# A nanobody against the acidic helical face of an HPr protein

The site on the HPr family phosphocarrier protein from Candidatus Poseidoniia posed a mixed chemical problem. Its helices set glutamates among exposed hydrophobic side chains, with a strand and loops alongside. A binder had to cover the nonpolar surface while leaving each carboxylate either a polar partner or access to water.

Target sequence: MAVENLVTVTNPVGLHARPVAQIVELARSLEVVITINKGETVGHGHSTLSMLAMGVVTGDEVVVRATGKDAEIAVQEVLAVLTSREPS

Starting nanobody (VHH): QVQLVESGGGLVQAGGSLRLSCAASGRTISTYAVGWFRQAPGKEREFVAAISAILGITYYADSVKGRFTISRDNAKNTVYLQMNSLKPEDTAVYYCAAVRKFLYFDDIERNADYWGQGTQVTVSS

A model of the two together, with the target as the first chain:
């Protein structure tokens, strides 16, 4: 199963260490492969370094993609991380 | 089908606390985000708080931030709203809603799959 959504990042800290850690934890807990794209730049949901290296900040538009059994809930949870207005 | 039942409302004096429960039956809501909304007489229903399904990412309206805490216990198929430092302006019927898909927290109301019937909270001065 493959799911994707375009979203504007409204999390006030973008993809810094805490949001990235949440996404890695999510990816490990589900049957899914997660990727995030900012233009041609790709971050992998199982790789802390790849996601930090993207340089995603508040206001960026990104595409969240997931494949696997848990793809739908995985995309929804990543959207929650990226649109949270609370410090995590 | 999912049925949501709110409980825990009542009459409380200003400064007091209440804990609302939103219990689901029929099937698990462990894969649903859950939101709390409230409607006072003569006003539009407004967003209060929400919690994501897996990671427990929380969202709060500015008017309740710091006073209310949303939490979930998926083993009990229940979501809670702990309301502290209650004010008369918190008086309303409180509703929970379960939603599977939304892009932003203000989409929860529009995309809700299930709603409870509400529980009255009255805060006296």
């Amino acid at each position: 199963m493959a799911v994707e959504n375009l979203v504007t990042v409204t999390n006030p800290v973008g993809l810094h260490a805490r949001p990235v850690a949440q996404i890695v934890e999510l990816a490990r807990s589900l049957e899914v492969v997660i990727t995030i794209n900012k233009g041609e730049t790709v971050g992998h949901g199982h790789s802390t370094l790849s996601m930090l290296a993207m340089g995603v900040v508040t206001g960026d538009e990104v595409v969240v993609r997931a494949t696997g059994k848990d793809a739908e809930i995985a995309v929804q949870e990543v959207l929650a991380v990226l649109t949270s207005r609370e410090p995590s | 089908q999912v049925q949501l039942v709110e409980s825990g409302g009542g009459l409380v004096q200003a400064g007091g606390s209440l804990r609302l429960s939103c219990a689901a039956s029929g099937r698990t809501i462990s894969t649903y985000a859950v939101g709390w909304f409230r409607q006072a007489p003569g006003k539009e229903r407004e967003f209060v708080a929400a919690i994501s399904a897996i990671l427990g990412i929380t969202y709060y309206a500015d008017s309740v931030k710091g006073r209310f805490t949303i939490s979930r216990d998926n083993a009990k198929n229940t979501v809670y709203l702990q309301m502290n430092s209650l004010k008369p302006e918190d008086t309303a019927v409180y509703y929970c809603a379960a939603v599977r898909k939304f892009l932003y927290f203000d989409d929860i109301e529009r995309n809700a799959d299930y709603w409870g019937q509400g529980t009255q909270v009255t805060v006296s001065s």

All structures and outcomes here were computed, and none was measured. Residues are numbered sequentially along each chain, without an antibody numbering scheme.

In the starting model, the binder's CDR2 gathered around target Glu77, while CDR3 reached from target Glu72 and Gln76 to the strand. Every swap was made in the binder, and each candidate was compared with the parent sequence, meaning the best design up to that point.

## 1. Ile54→Asp/Thr58→Ser

Ile54 lay against target Leu26, Ile73 and Glu77, with a backbone hydrogen bond to Glu77, while Thr58 only grazed target Ser84 and Glu86. Against the parent sequence, Ile54→Asp/Thr58→Ser likely lost on binding by a wide margin.

No reliable pose emerged. A carboxylate on a hydrophobic patch beside a glutamate was the probable liability, although the swaps were not separated.

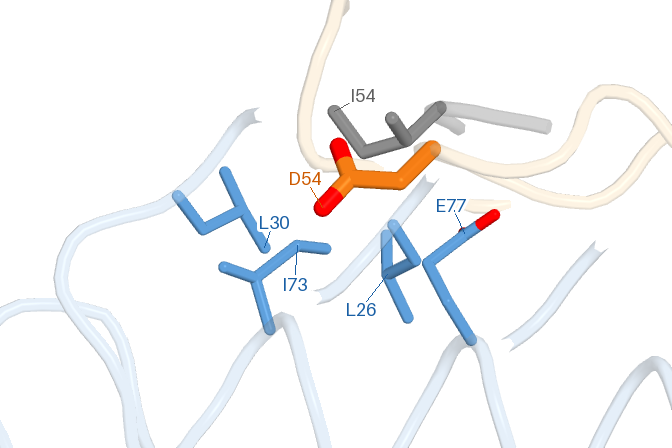
Ile54→Asp is overlaid on the parent's pose near target Leu26, Ile73 and Glu77, with the old side chain gray, the new one orange and target residues blue. Only one of the repeated predictions is pictured each time, with dashes for its possible hydrogen bonds; the text follows the consensus of the predictions, so the two can differ.

## 2. Ala53→Pro/Arg100→Asn

The backbone of Ala53 hydrogen-bonded to target Glu77, and Arg100 brushed target Glu72 and Gln76. Ala53→Pro/Arg100→Asn was predicted to render the binder far less potent at binding.

The candidate could not be placed with confidence. Proline has no amide hydrogen to offer a carboxylate, and losing arginine's charge near an acidic surface may have added to the cost.

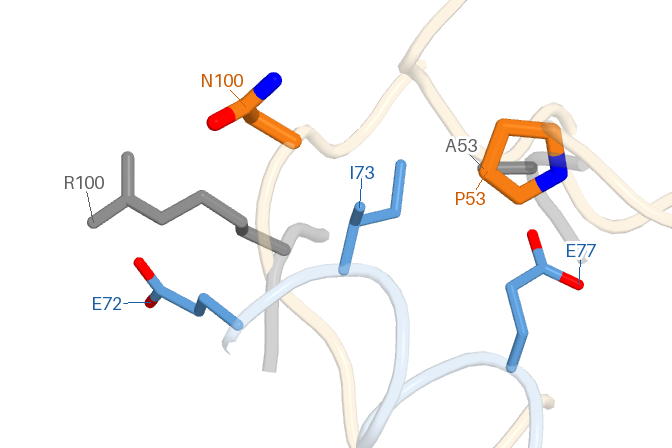
Ala53→Pro/Arg100→Asn is shown with target Glu72, Ile73 and Glu77.

## 3. Phe102→Pro

Phe102 rested on target Gln76 and hydrogen-bonded to it through the backbone. In the Phe102→Pro variant, the modelled interaction was greatly weakened.

Its binding geometry was uncertain. Proline removed the aromatic ring and restricted the backbone, probably disturbing both packing and the hydrogen bond.

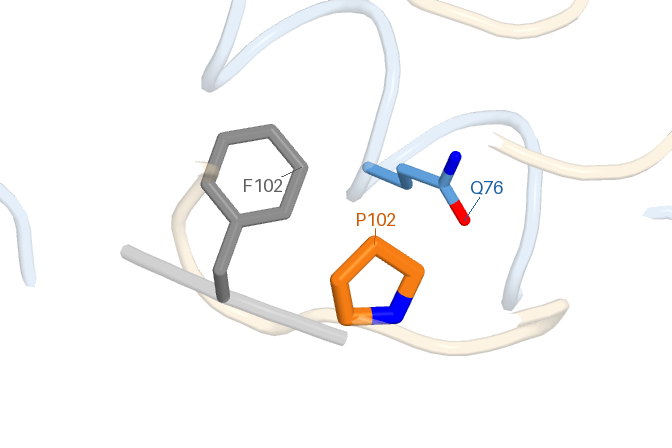
Phe102→Pro is shown beside target Gln76.

## 4. Ser52→Thr/Ile57→Trp

Ser52 hydrogen-bonded to target Glu77, and Ile57 covered target Ala80 and Val81. Predicted binding after Ser52→Thr/Ile57→Trp was far worse than that of the parent sequence.

There was no dependable complex to inspect. Both swaps added bulk where CDR2 met the helix, so either could have crowded the loop out of position.

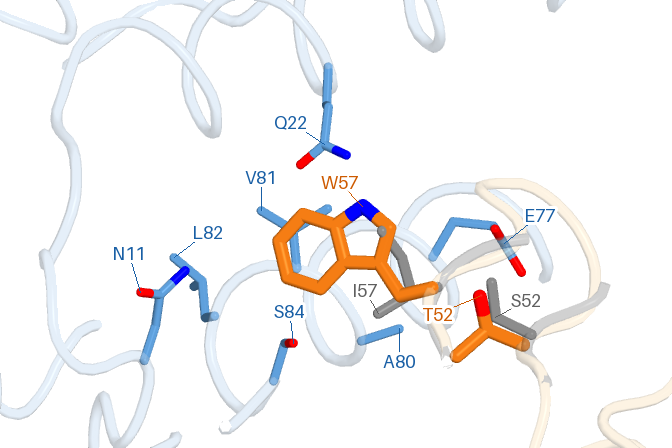
Ser52→Thr/Ile57→Trp is overlaid on the parent's pose near target Glu77, Ala80 and Val81.

## 5. Thr31→Tyr

Thr31, in CDR1, scarcely reached target Ile73. Against the parent sequence, Thr31→Tyr likely lost on binding.

The tyrosine did pack against Ile73, so the contacts did not explain the loss.

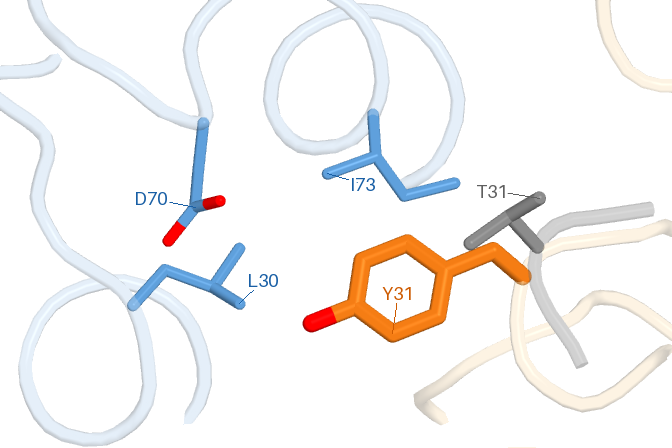
Thr31→Tyr is shown with target Leu30, Asp70 and Ile73.

## 6. Lys101→Tyr/Phe102→Trp

Lys101 lay against target Glu72 in a salt bridge, next to the contact between Phe102 and target Gln76. Lys101→Tyr/Phe102→Trp rendered the nanobody a much weaker binder in the prediction.

No trustworthy pose was found. Tyrosine could not replace the positive charge, and tryptophan may have been too large for its place on the helix. Their separate costs remained unknown.

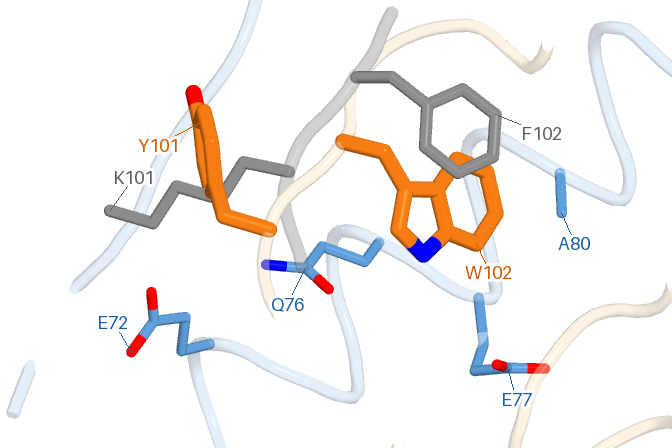
Lys101→Tyr/Phe102→Trp is shown with target Glu72, Gln76, Glu77 and Ala80.

## 7. Leu55→Pro

Leu55 touched target Gln22 and Leu26, and its backbone hydrogen-bonded to target Glu77. In the Leu55→Pro variant, the computed interaction was sharply weakened.

The model gave no convincing placement. Consecutive backbone amides at binder positions 53 to 55 appeared to cradle the carboxylate, and proline would have removed one of those donors.

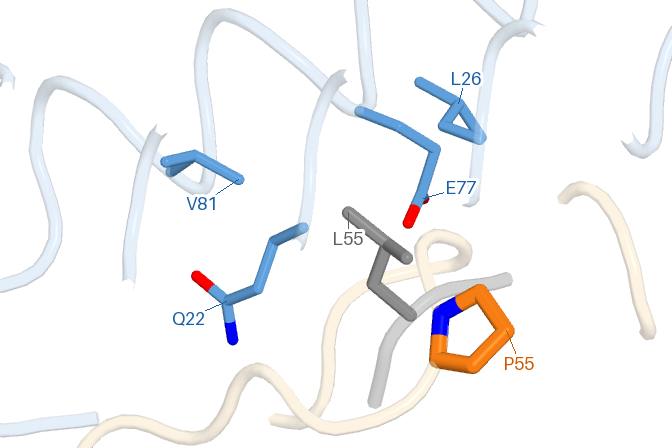
Leu55→Pro is overlaid on the parent's pose near target Gln22, Leu26 and Glu77.

## 8. Lys101→Arg

Lys101 supplied the salt bridge to target Glu72. Predicted binding after Lys101→Arg was better than that of the parent sequence, and the swap was carried forward.

Arginine kept both the packing and the salt bridge, while binder Tyr59 lost its hydrogen bond to target Thr83 and its contact with target Ser84. The broader guanidinium group may have suited this acidic edge, but the contacts alone did not account for the gain.

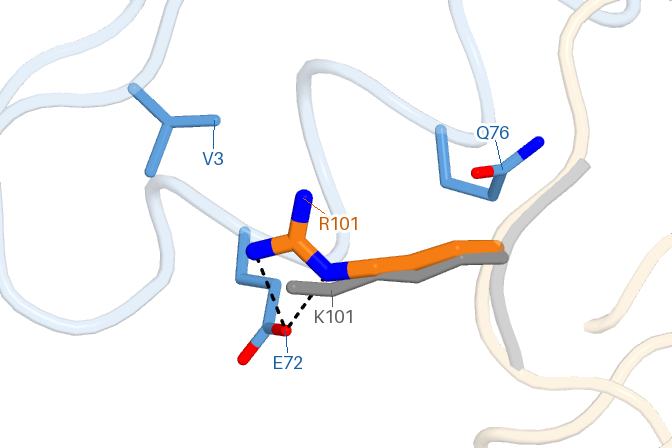
Lys101→Arg is shown with target Val3, Glu72 and Gln76.

## 9. Ile57→Tyr/Phe105→Leu

Ile57 sat on target Ala80 and Val81, whereas Phe105 only skimmed target Arg85. Against the parent sequence, Ile57→Tyr/Phe105→Leu likely lost heavily on binding.

The pose was unresolved. As in candidate 4, an aromatic ring at position 57 may have been too bulky, though a second swap clouded both comparisons.

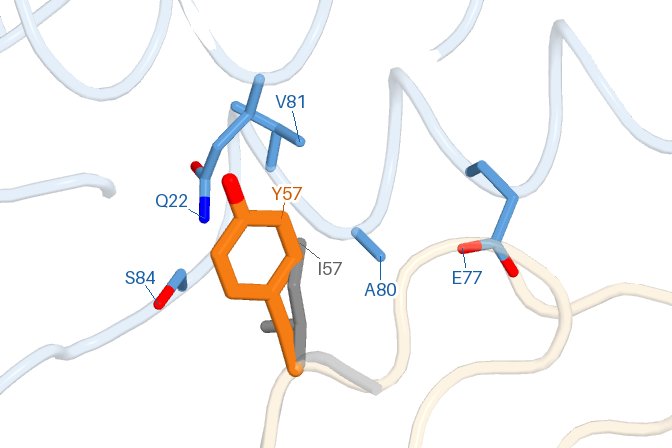
Ile57→Tyr is overlaid on the parent's pose near target Ala80, Val81 and Ser84.

## 10. Gly56→Tyr/Leu103→Asp

Gly56 made marginal contact with target Glu77, and Leu103 leaned on target Asn5 and Leu79. Gly56→Tyr/Leu103→Asp was predicted to render the binder far more potent at binding, and both swaps joined Arg101 in the parent sequence.

Neither new residue made much contact: Tyr56 grazed target Glu77, and Asp103 skirted target Asn5, Val7, Leu79 and Thr83. Elsewhere, Leu55 gained packing against target Glu25, Arg101 did so against target Gln76, and Thr58 formed a backbone hydrogen bond to target Ser84. The benefit may therefore have come from reseating the loops, with neither swap earning sole credit.

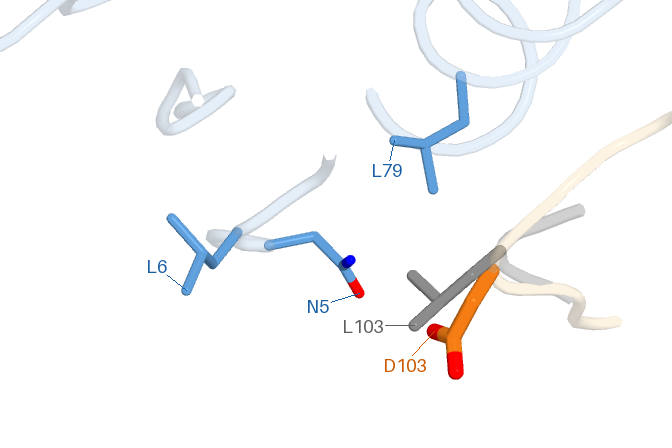
Leu103→Asp is shown with target Asn5, Leu6 and Leu79.

## 11. Phe102→Tyr

Phe102 now lay on target Leu79 and Ala80, keeping its backbone hydrogen bond to target Gln76. In the Phe102→Tyr variant, the predicted interaction was greatly weakened.

The backbone bond survived, but the ring's packing disappeared, as did the contacts gained in candidate 10. A new hydrogen bond from Asp103 to target Asn5 did not compensate. The added hydroxyl probably fitted poorly against the nonpolar patch and shifted the binder.

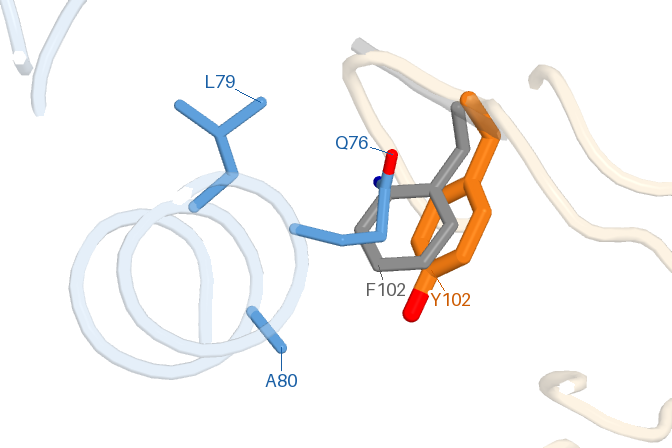
Phe102→Tyr is shown with target Gln76, Leu79 and Ala80.

## 12. Ser52→His/Arg100→Asn

Ser52 hydrogen-bonded to target Glu77, and Arg100 by now formed a salt bridge with target Glu72. Computed binding after Ser52→His/Arg100→Asn was far worse than that of the parent sequence.

No credible complex emerged. Histidine may have crowded one glutamate while asparagine left the other without its charged partner. Either effect could have been enough.

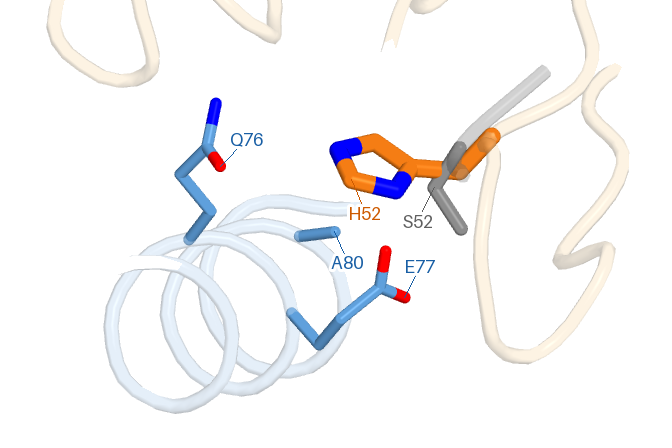
Ser52→His is shown with target Gln76, Glu77 and Ala80.

## 13. Arg101→Lys/Asp103→Leu

Arg101 rested against target Gln76, while Asp103 only brushed the target strand and nearby helix. Against the parent sequence, Arg101→Lys/Asp103→Leu likely lost on binding.

Lys101 regained its salt bridge to target Glu72, and Leu103 packed against target Asn5, Val7 and Leu79, while binder Lys65 lost its packing against target Glu86. Richer local contacts thus did not mean a better design. Because this reversion kept Tyr56, it suggested that Arg101, Asp103 or both contributed to the parent's advantage.

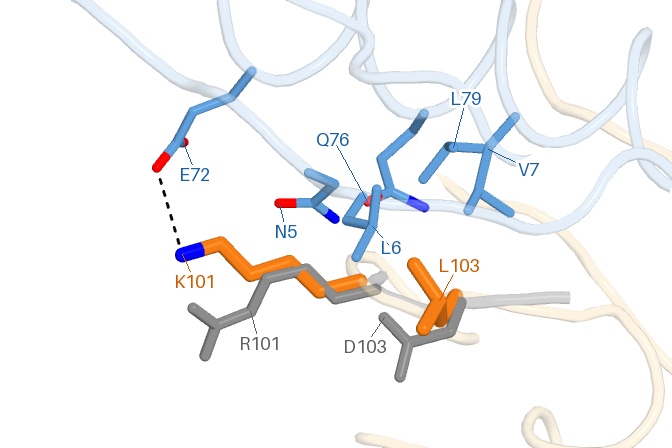
Arg101→Lys/Asp103→Leu is shown with target Asn5, Val7, Glu72, Gln76 and Leu79.

## 14. Thr31→Phe

Thr31 still lay at the fringe of target Ile73. Thr31→Phe was predicted to leave the binder about as potent at binding as before, and it was not retained.

The ring packed against Ile73, as tyrosine had in an earlier parent. Neither aromatic helped, suggesting that extra coverage here offered little.

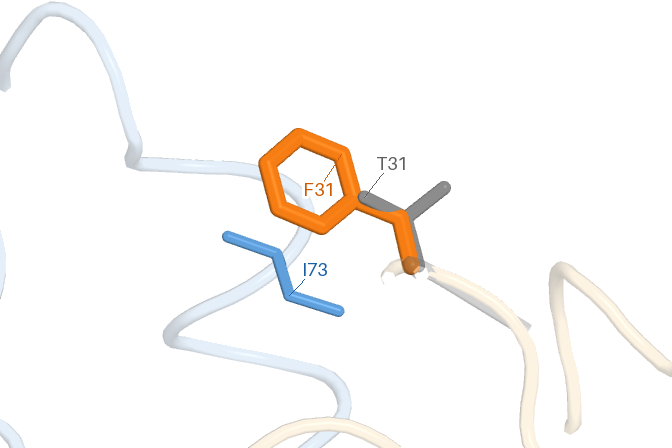
Thr31→Phe is shown beside target Ile73.

## 15. Tyr104→Arg

Tyr104 contacted target Val7, Thr8, Thr10 and Thr83 and hydrogen-bonded to the Thr8 backbone. In the Tyr104→Arg variant, the modelled interaction was roughly preserved, and the parent sequence stayed unchanged.

Arginine gave up those contacts and sat near the like charge of target Arg85. However, Phe102 gained packing against target Gln76, and binder Asp106 gained a hydrogen bond to target Thr10 and a backbone-to-backbone bond with target Thr83. These plausibly offset the loss.

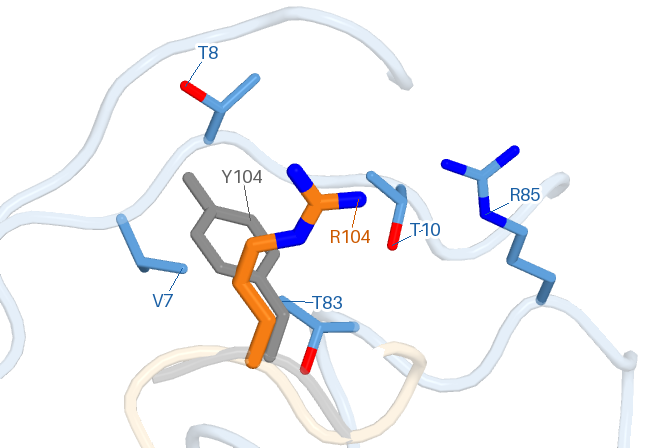
Tyr104→Arg is shown with target Val7, Thr8, Thr10, Thr83 and Arg85.

## 16. Leu55→Glu

Leu55 nestled against target Gln22, Glu25 and Leu26, with its backbone bonded to target Glu77. Predicted binding after Leu55→Glu was far worse than that of the parent sequence.

The candidate had no reliable pose. The swap probably traded hydrophobic packing for repulsion from the nearby glutamates.

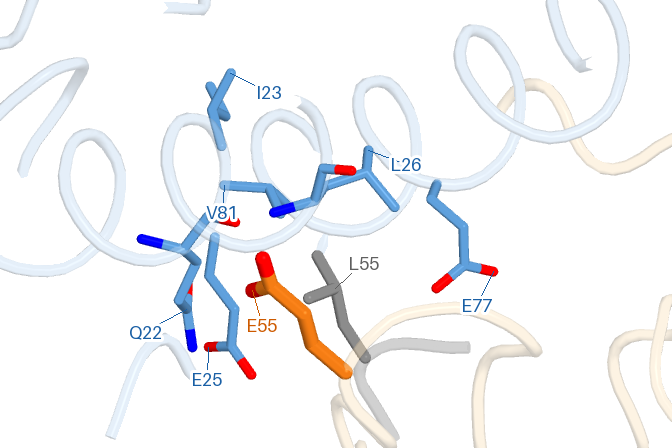
Leu55→Glu is overlaid on the parent's pose near target Gln22, Glu25, Leu26 and Glu77.

## 17. Leu55→Phe/Phe105→Thr

Leu55 occupied the same patch around target Leu26. Phe105 now covered target Ala80 and Ser84, with a backbone hydrogen bond to target Thr83. Against the parent sequence, Leu55→Phe/Phe105→Thr likely lost on binding by a large margin.

Its placement was uncertain. Phenylalanine may have overfilled position 55, threonine may have left too little packing surface at 105, or both.

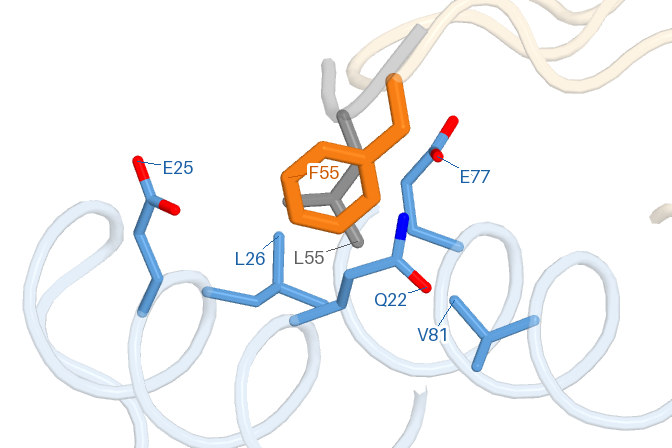
Leu55→Phe is shown with target Gln22, Glu25, Leu26, Glu77 and Val81.

## The resulting design

The best design was candidate 10, carrying Gly56→Tyr/Lys101→Arg/Leu103→Asp relative to the start. It was predicted to bind far better than the starting nanobody, and its interface was modelled with confidence.

Final sequence: QVQLVESGGGLVQAGGSLRLSCAASGRTISTYAVGWFRQAPGKEREFVAAISAILYITYYADSVKGRFTISRDNAKNTVYLQMNSLKPEDTAVYYCAAVRRFDYFDDIERNADYWGQGTQVTVSS

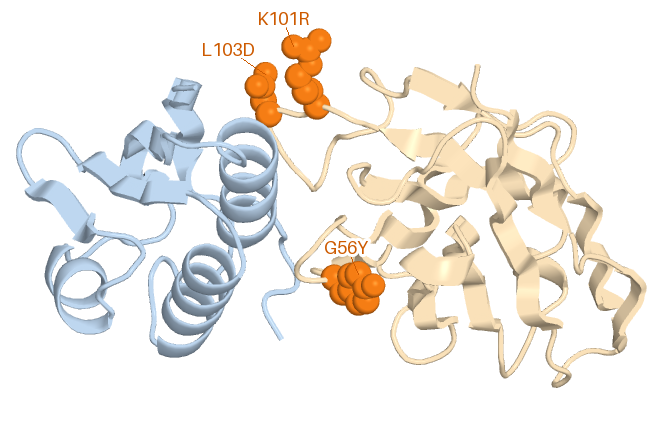
The whole final complex is shown with the target pale blue, the binder pale orange and the side chains that differ from the start as orange spheres.

## What this target wants from a binder

The predictions favored a CDR2 that surrounded target Glu77 with hydrogen bonds from a small Ser52 and the backbone of positions 53 to 55. Around it, aliphatic Ile54, Leu55 and Ile57 covered target Leu26, Ile73, Ala80 and Val81.

In CDR3, they favored arginines at 100 and 101 near target Glu72 and Gln76, with phenylalanines at 102 and 105 on the helix. Tyr56 and Asp103 were favored as a pair despite little direct contact. At the rim, binder Lys65 and Asp106 formed salt bridges with target Glu86 and Arg85, respectively, though neither was varied. Position 104 accepted tyrosine or arginine, and aromatics at 31 brought no gain.

The clearest swaps to avoid were proline or glutamate at 55 and proline or tyrosine at 102, each of which sharply reduced predicted binding on its own. Paired swaps argued less directly against added bulk at 52, 55 or 57, proline at 53, an acid at 54, loss of positive charge at 100 or 101, tryptophan at 102 and a smaller side chain at 105.